The target surface covered by this binder is mostly helical, with a stretch of methionine, leucine and aromatic side chains bordered by lysines. It belongs to a DUF2624 domain-containing protein from a Bacillota bacterium, and the binder is a 79-residue minibinder. All structures and binding effects described here are computed, and none has been tested by experiment.

Target sequence: MMNDMYALFISTLTPETAIKLAKKYGVNFTMEEAKIIVPFIKAHKNELKKENKAKLMAEGKKVVAPETYRKIEQLINRVM

Starting binder sequence: DPISKSYTEEELIAEMKSDIKELKEAIKRDNVDEEEIEKGLEKLVKVFEEYVKNYGVDSEDFKEVSEEILEVLIEILAR

In the starting model, helix 2 of the binder lies against target M2, M5, L8, F9 and T12. Helix 3 also meets target F9 and extends over Y6, L21 and V79, among others, while forming salt bridges with target K20 and K24. Each mutation is made in the running best, initially this starting design, and compared with it.

## Trial 1: position 77

The mutation L to Y at position 77, in helix 3, is predicted to be neutral. The leucine rests against target Y6, whereas the tyrosine meets target K50 and M80 and makes a backbone hydrogen bond with K50. The new contacts may simply offset the lost one, and the leucine stays.

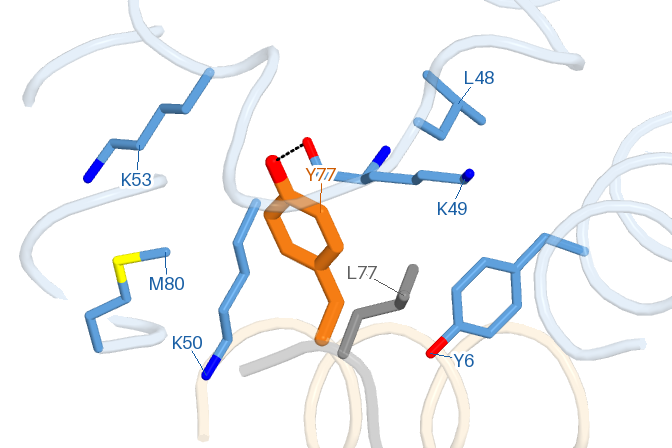
L to Y at position 77, with the old side chain gray, the new one orange and target residues, including Y6, K50 and M80, blue. These views use one predicted model apiece and draw its polar contacts as dashes; some don't hold up in repeat predictions, and the text doesn't count them.

## Trial 2: position 71

With E to D at position 71, in helix 3, predicted binding is about the same. The shorter acid keeps the salt bridge to target K24 and also packs against it. Elsewhere, binder I74 gains contact with target Y25 and binder A78 loses target M80. Either acid appears to serve, and the glutamate is retained.

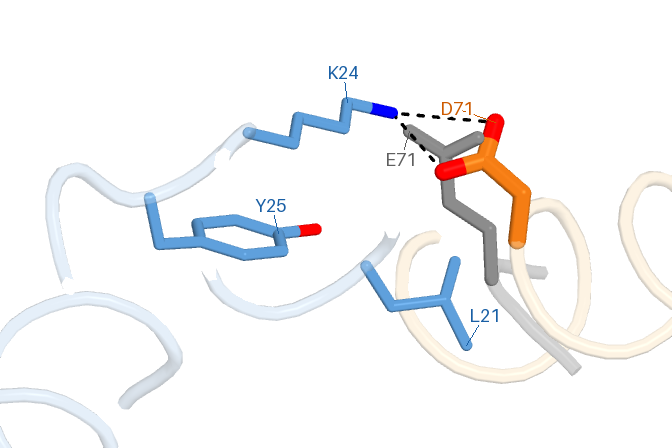
E to D at position 71, with target L21, K24 and Y25.

## Trial 3: position 42

Changing E to Y at position 42, in helix 2, leaves the modelled interface about as good as before. The glutamate lies against target M5, which the tyrosine only grazes. The ring seems to find no additional surface to cover, and it is not adopted.

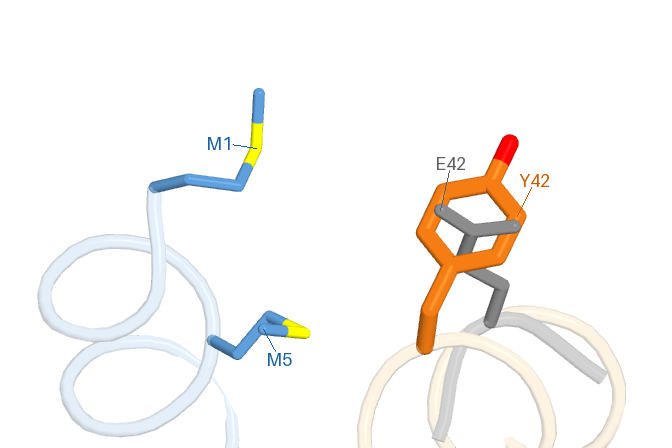
E to Y at position 42, with target M1 and M5.

## Trial 4: position 78

At the end of helix 3, A to F at position 78 is predicted to be neutral. Both side chains touch target V79, but phenylalanine exchanges target M80 for target I76. There is evidently room for a large nonpolar group, though no clear reward, so alanine remains.

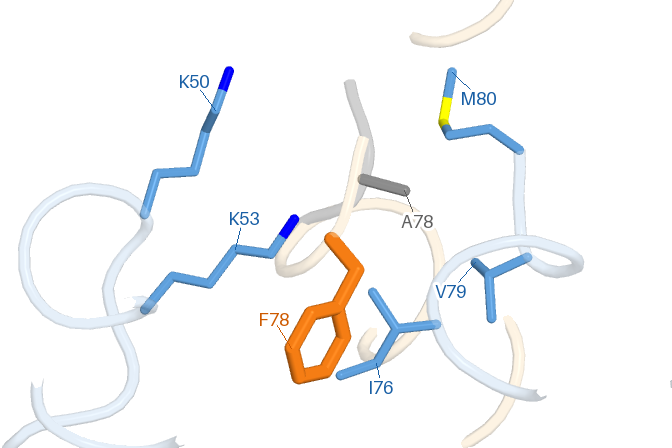
A to F at position 78, with target I76, V79 and M80.

## Trial 5: position 71

The design carrying E to K at position 71 is predicted to bind worse. The glutamate pairs with target K24, while the lysine variant cannot be placed reliably on the target. Since aspartate is tolerated, the likely cause is the charge reversal, which would turn attraction into repulsion. The mutation is dropped.

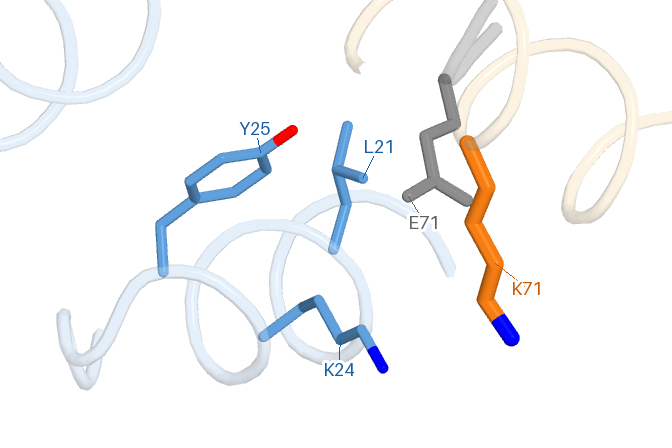
E to K at position 71, with target L21, K24 and Y25.

## Trial 6: position 79

The mutation R to F at position 79, the binder's terminal residue, makes little difference to predicted binding. The backbone hydrogen bond with target K50 survives, although binder A78 loses contact with target M80. An interaction through the backbone plausibly depends little on the side chain. Arginine is kept.

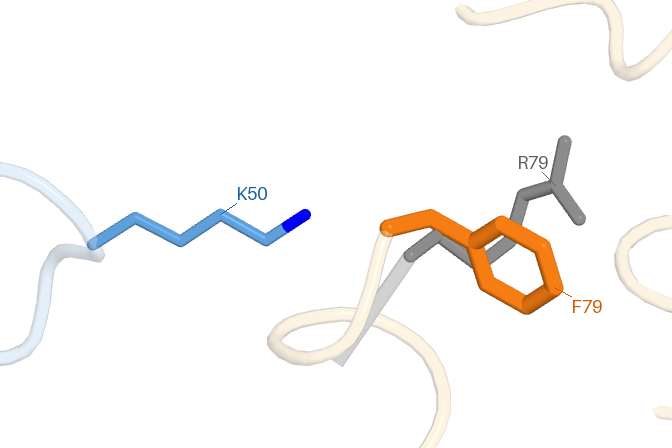
R to F at position 79, with target K50.

## Trial 7: position 70

In helix 3, L to M at position 70 is predicted to be neutral. Methionine touches the same target residues as leucine: F9, I10, L13 and L21. A flexible nonpolar side chain of similar size seems to suit this hydrophobic patch equally well, and the running best is unchanged.

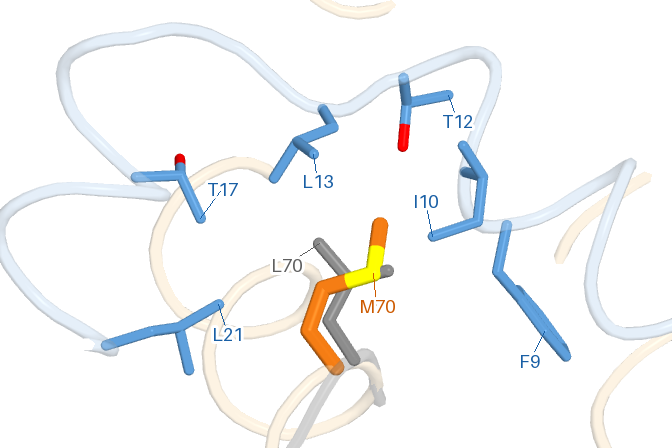
L to M at position 70, with target F9, I10, L13 and L21.

## Trial 8: position 70

With L to R at position 70, the modelled interface deteriorates, and the mutation is discarded. No dependable binding arrangement emerges. The nonpolar patch that accepts leucine and methionine probably offers too little to repay the cost of removing water from a charged arginine.

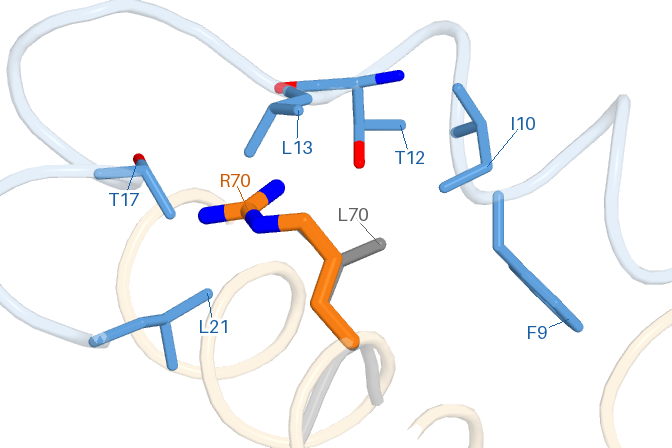
L to R at position 70, superimposed on the earlier design's pose, with target F9, I10, L13 and L21.

## Trial 9: position 69

The mutation I to F at position 69, in helix 3, is predicted to be deleterious. Isoleucine sits against target F9, but with phenylalanine the binder's placement becomes uncertain. Aromatic rings can pack well together, yet this one may be too bulky for the available space. Isoleucine stays.

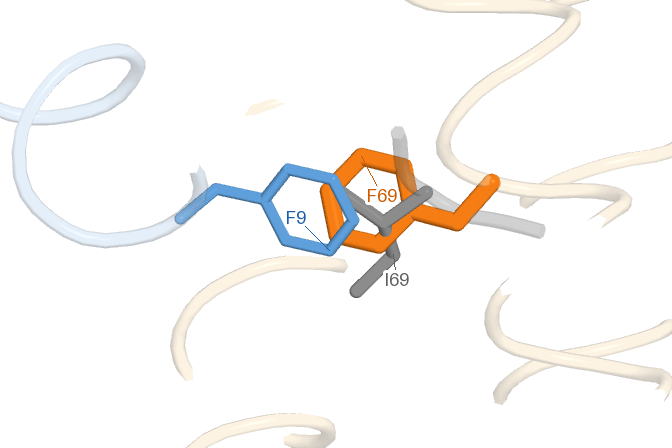
I to F at position 69, with target F9.

## Trial 10: position 69

A binder with I to Y at position 69 is also predicted to bind worse and is set aside. Again, no reliable complex shows what replaces the contact with target F9. Because both aromatic residues fare poorly, their shared size and shape are a likelier cause than the tyrosine hydroxyl.

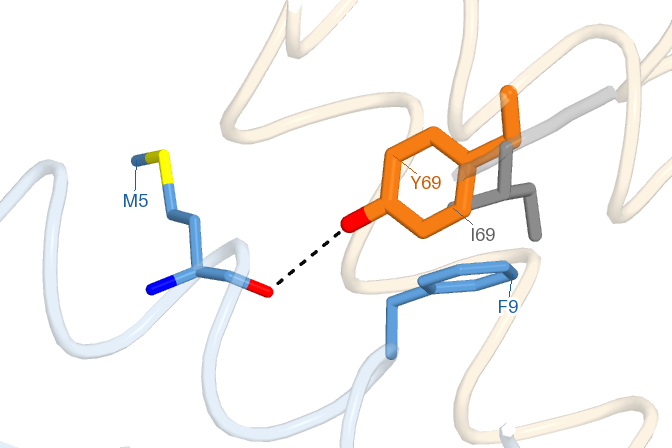
I to Y at position 69, with target M5 and F9.

## Trial 11: position 49

Changing E to S at position 49, in helix 2, is predicted to be neutral. Serine scarcely reaches target L8, against which the glutamate rests, and binder A78 loses target M80. These contacts appear to contribute little, but giving them up brings no gain, so glutamate remains.

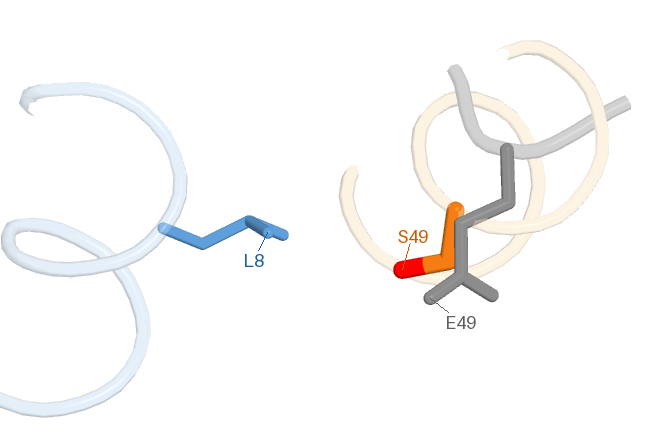
E to S at position 49, with target L8.

## Trial 12: position 78

After A to E at position 78, the modelled interface deteriorates. Alanine contacts target V79 and M80, whereas the glutamate variant has no well-defined placement. A carboxylate may be poorly suited to these nonpolar neighbours, even with target K50 nearby. The mutation is not kept.

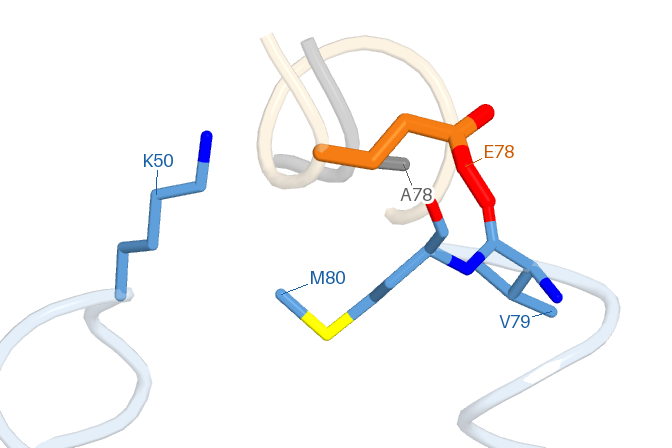
A to E at position 78, with target K50, V79 and M80.

## Trial 13: position 73

The mutation L to K at position 73, in helix 3, is predicted to be deleterious and is dropped. Leucine lies against the rings of target Y6 and F9, and with lysine the bound arrangement is uncertain. Burying a charge at this aromatic surface is a plausible source of the penalty.

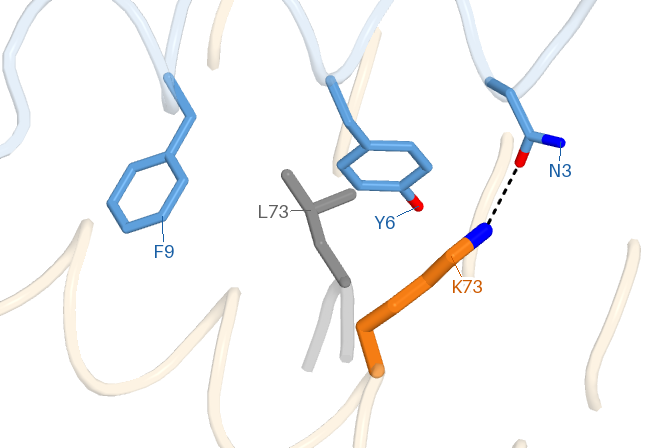
L to K at position 73, with target N3, Y6 and F9.

## Trial 14: position 76

With I to M at position 76, in binder helix 3, predicted binding hardly changes. Both side chains only brush target Y6, which suggests that the position is too peripheral for this exchange to matter. The starting design remains the running best.

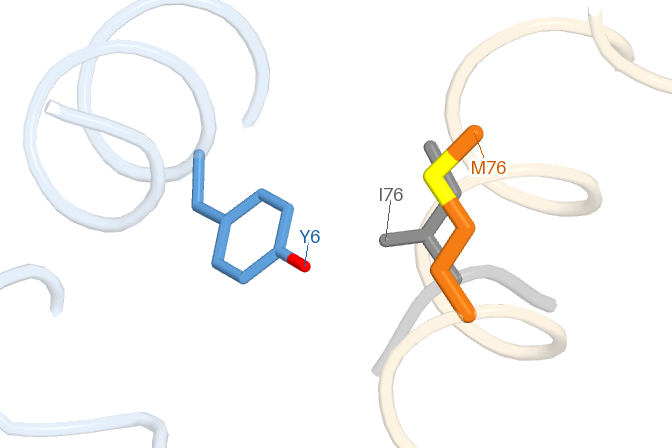
I to M at position 76, with target Y6.

## Trial 15: position 78

The variant with A to H at position 78 is predicted to bind worse and is discarded. Alanine's contacts with target V79 and M80 give way to a complex too uncertain to interpret. Size alone is an unlikely explanation, since phenylalanine is tolerated. Taken with the glutamate result, this suggests that the site disfavors polar side chains.

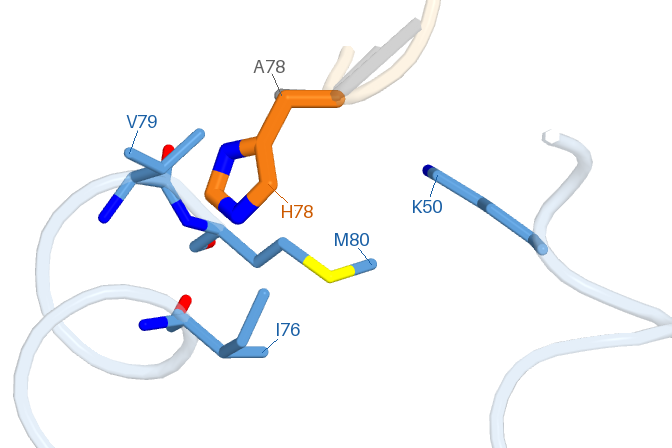
A to H at position 78, superimposed on the earlier design's pose, with target K50, I76, V79 and M80.

## Trial 16: position 67

With E to V at position 67, in helix 3, the modelled interface improves greatly, and this design becomes the running best. Glutamate touches target T17 and forms a salt bridge with target K20. Valine gives up that bridge but packs against target T17, K20, L21 and K24. Lysines have long hydrocarbon stems, so a site flanked by them may suit a nonpolar residue despite their charge.

Contacts also shift elsewhere. Binder E60 now pairs with target K20, though it comes close to the like-charged target E16, and binder K63 forms a salt bridge with that same E16. Binder L70 loses target I10 and L13, and binder A78 loses target V79. The gain may therefore reflect both local packing and a wider adjustment of the interface.

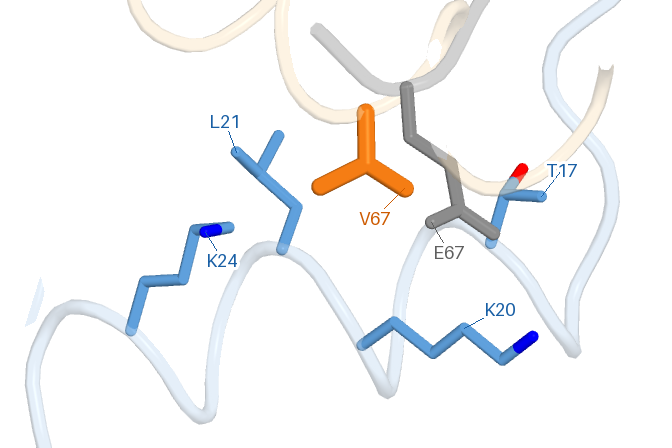
E to V at position 67, with target T17, K20, L21 and K24.

## Trial 17: position 45

In helix 2, V to A at position 45 is predicted to be beneficial. Valine touches target M5, L8 and F9, while alanine keeps only M5 and F9. Losing a contact does not explain the gain, although a smaller side chain might let the helix settle more comfortably. The mutation joins V67 in the running best.

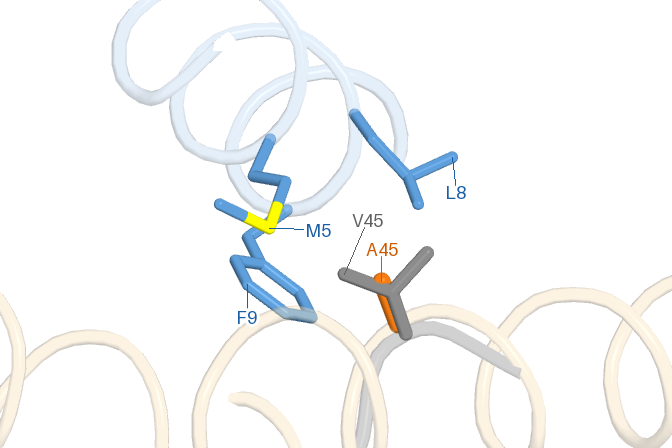
V to A at position 45, with target M5, L8 and F9.

## Trial 18: position 77

Changing L to M at position 77 is predicted to be neutral. In the running best, leucine contacts target Y6 and L48, and methionine retains only Y6. As with the earlier tyrosine, the position seems tolerant of different large, mostly nonpolar groups. Leucine is retained.

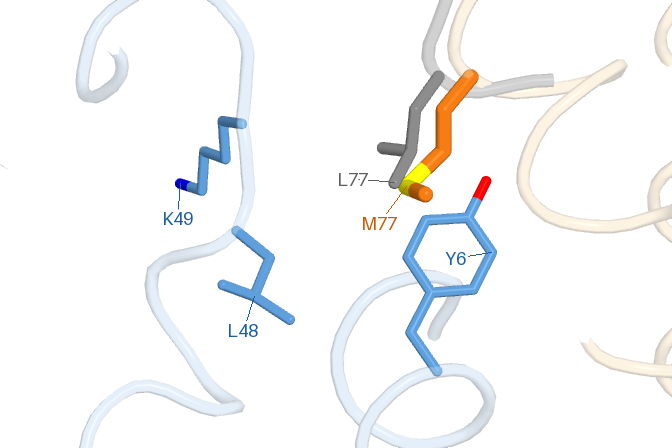
L to M at position 77, with target Y6, L48 and K49.

## Trial 19: position 73

The design with L to V at position 73 is predicted to bind better and becomes the running best. Both residues touch target Y6 and F9, so the contacts alone do not account for the difference. Unlike lysine, valine keeps the site nonpolar, and its compact shape may fit the rings more easily.

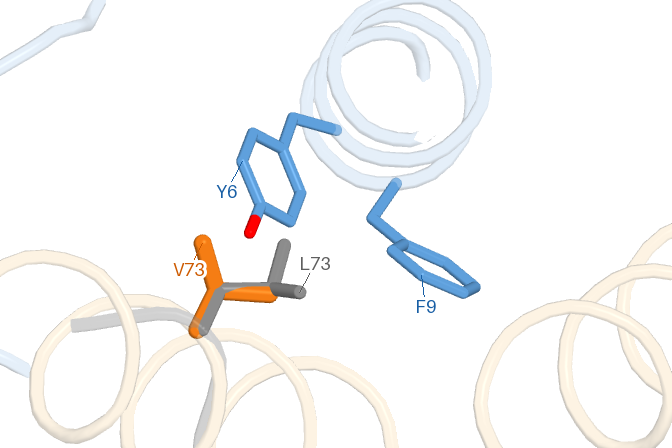
L to V at position 73, with target Y6 and F9.

## What the target favors

The overall best design combines E to V at position 67, V to A at position 45 and L to V at position 73. It is predicted to bind far better than the starting design, and its interface is modelled with confidence.

Final binder sequence: DPISKSYTEEELIAEMKSDIKELKEAIKRDNVDEEEIEKGLEKLAKVFEEYVKNYGVDSEDFKEVSVEILEVVIEILAR

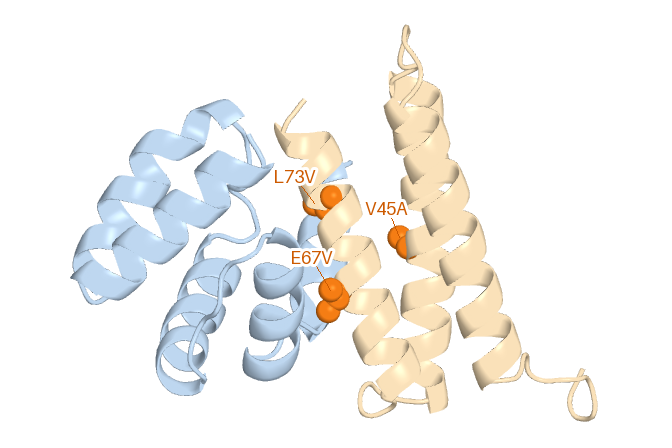
The final complex, with the target pale blue, the binder pale orange and the side chains that differ from the start as orange spheres.

The predictions favor a nonpolar core around target F9, supplied by binder L44, A45, F48, I69, L70 and V73. Fit appears to matter more than bulk: alanine is preferred to valine at 45, valine to leucine at 73, and isoleucine to phenylalanine or tyrosine at 69, while 70 accepts leucine or methionine. The largest predicted gain comes from valine at 67, set against target T17, K20, L21 and K24.

Around this core, the models favor an acid at binder position 71 to meet target K24. They also show salt bridges from binder E60 and K63 and nonpolar packing by binder L41 and I74, although no trial tests those positions. Binder positions 42, 49, 76, 77 and 79 tolerate the substitutions tried, and 78 accepts alanine or phenylalanine. The predictions argue against positive charge at 70, 71 or 73, aromatic rings at 69, and polar residues such as glutamate or histidine at 78.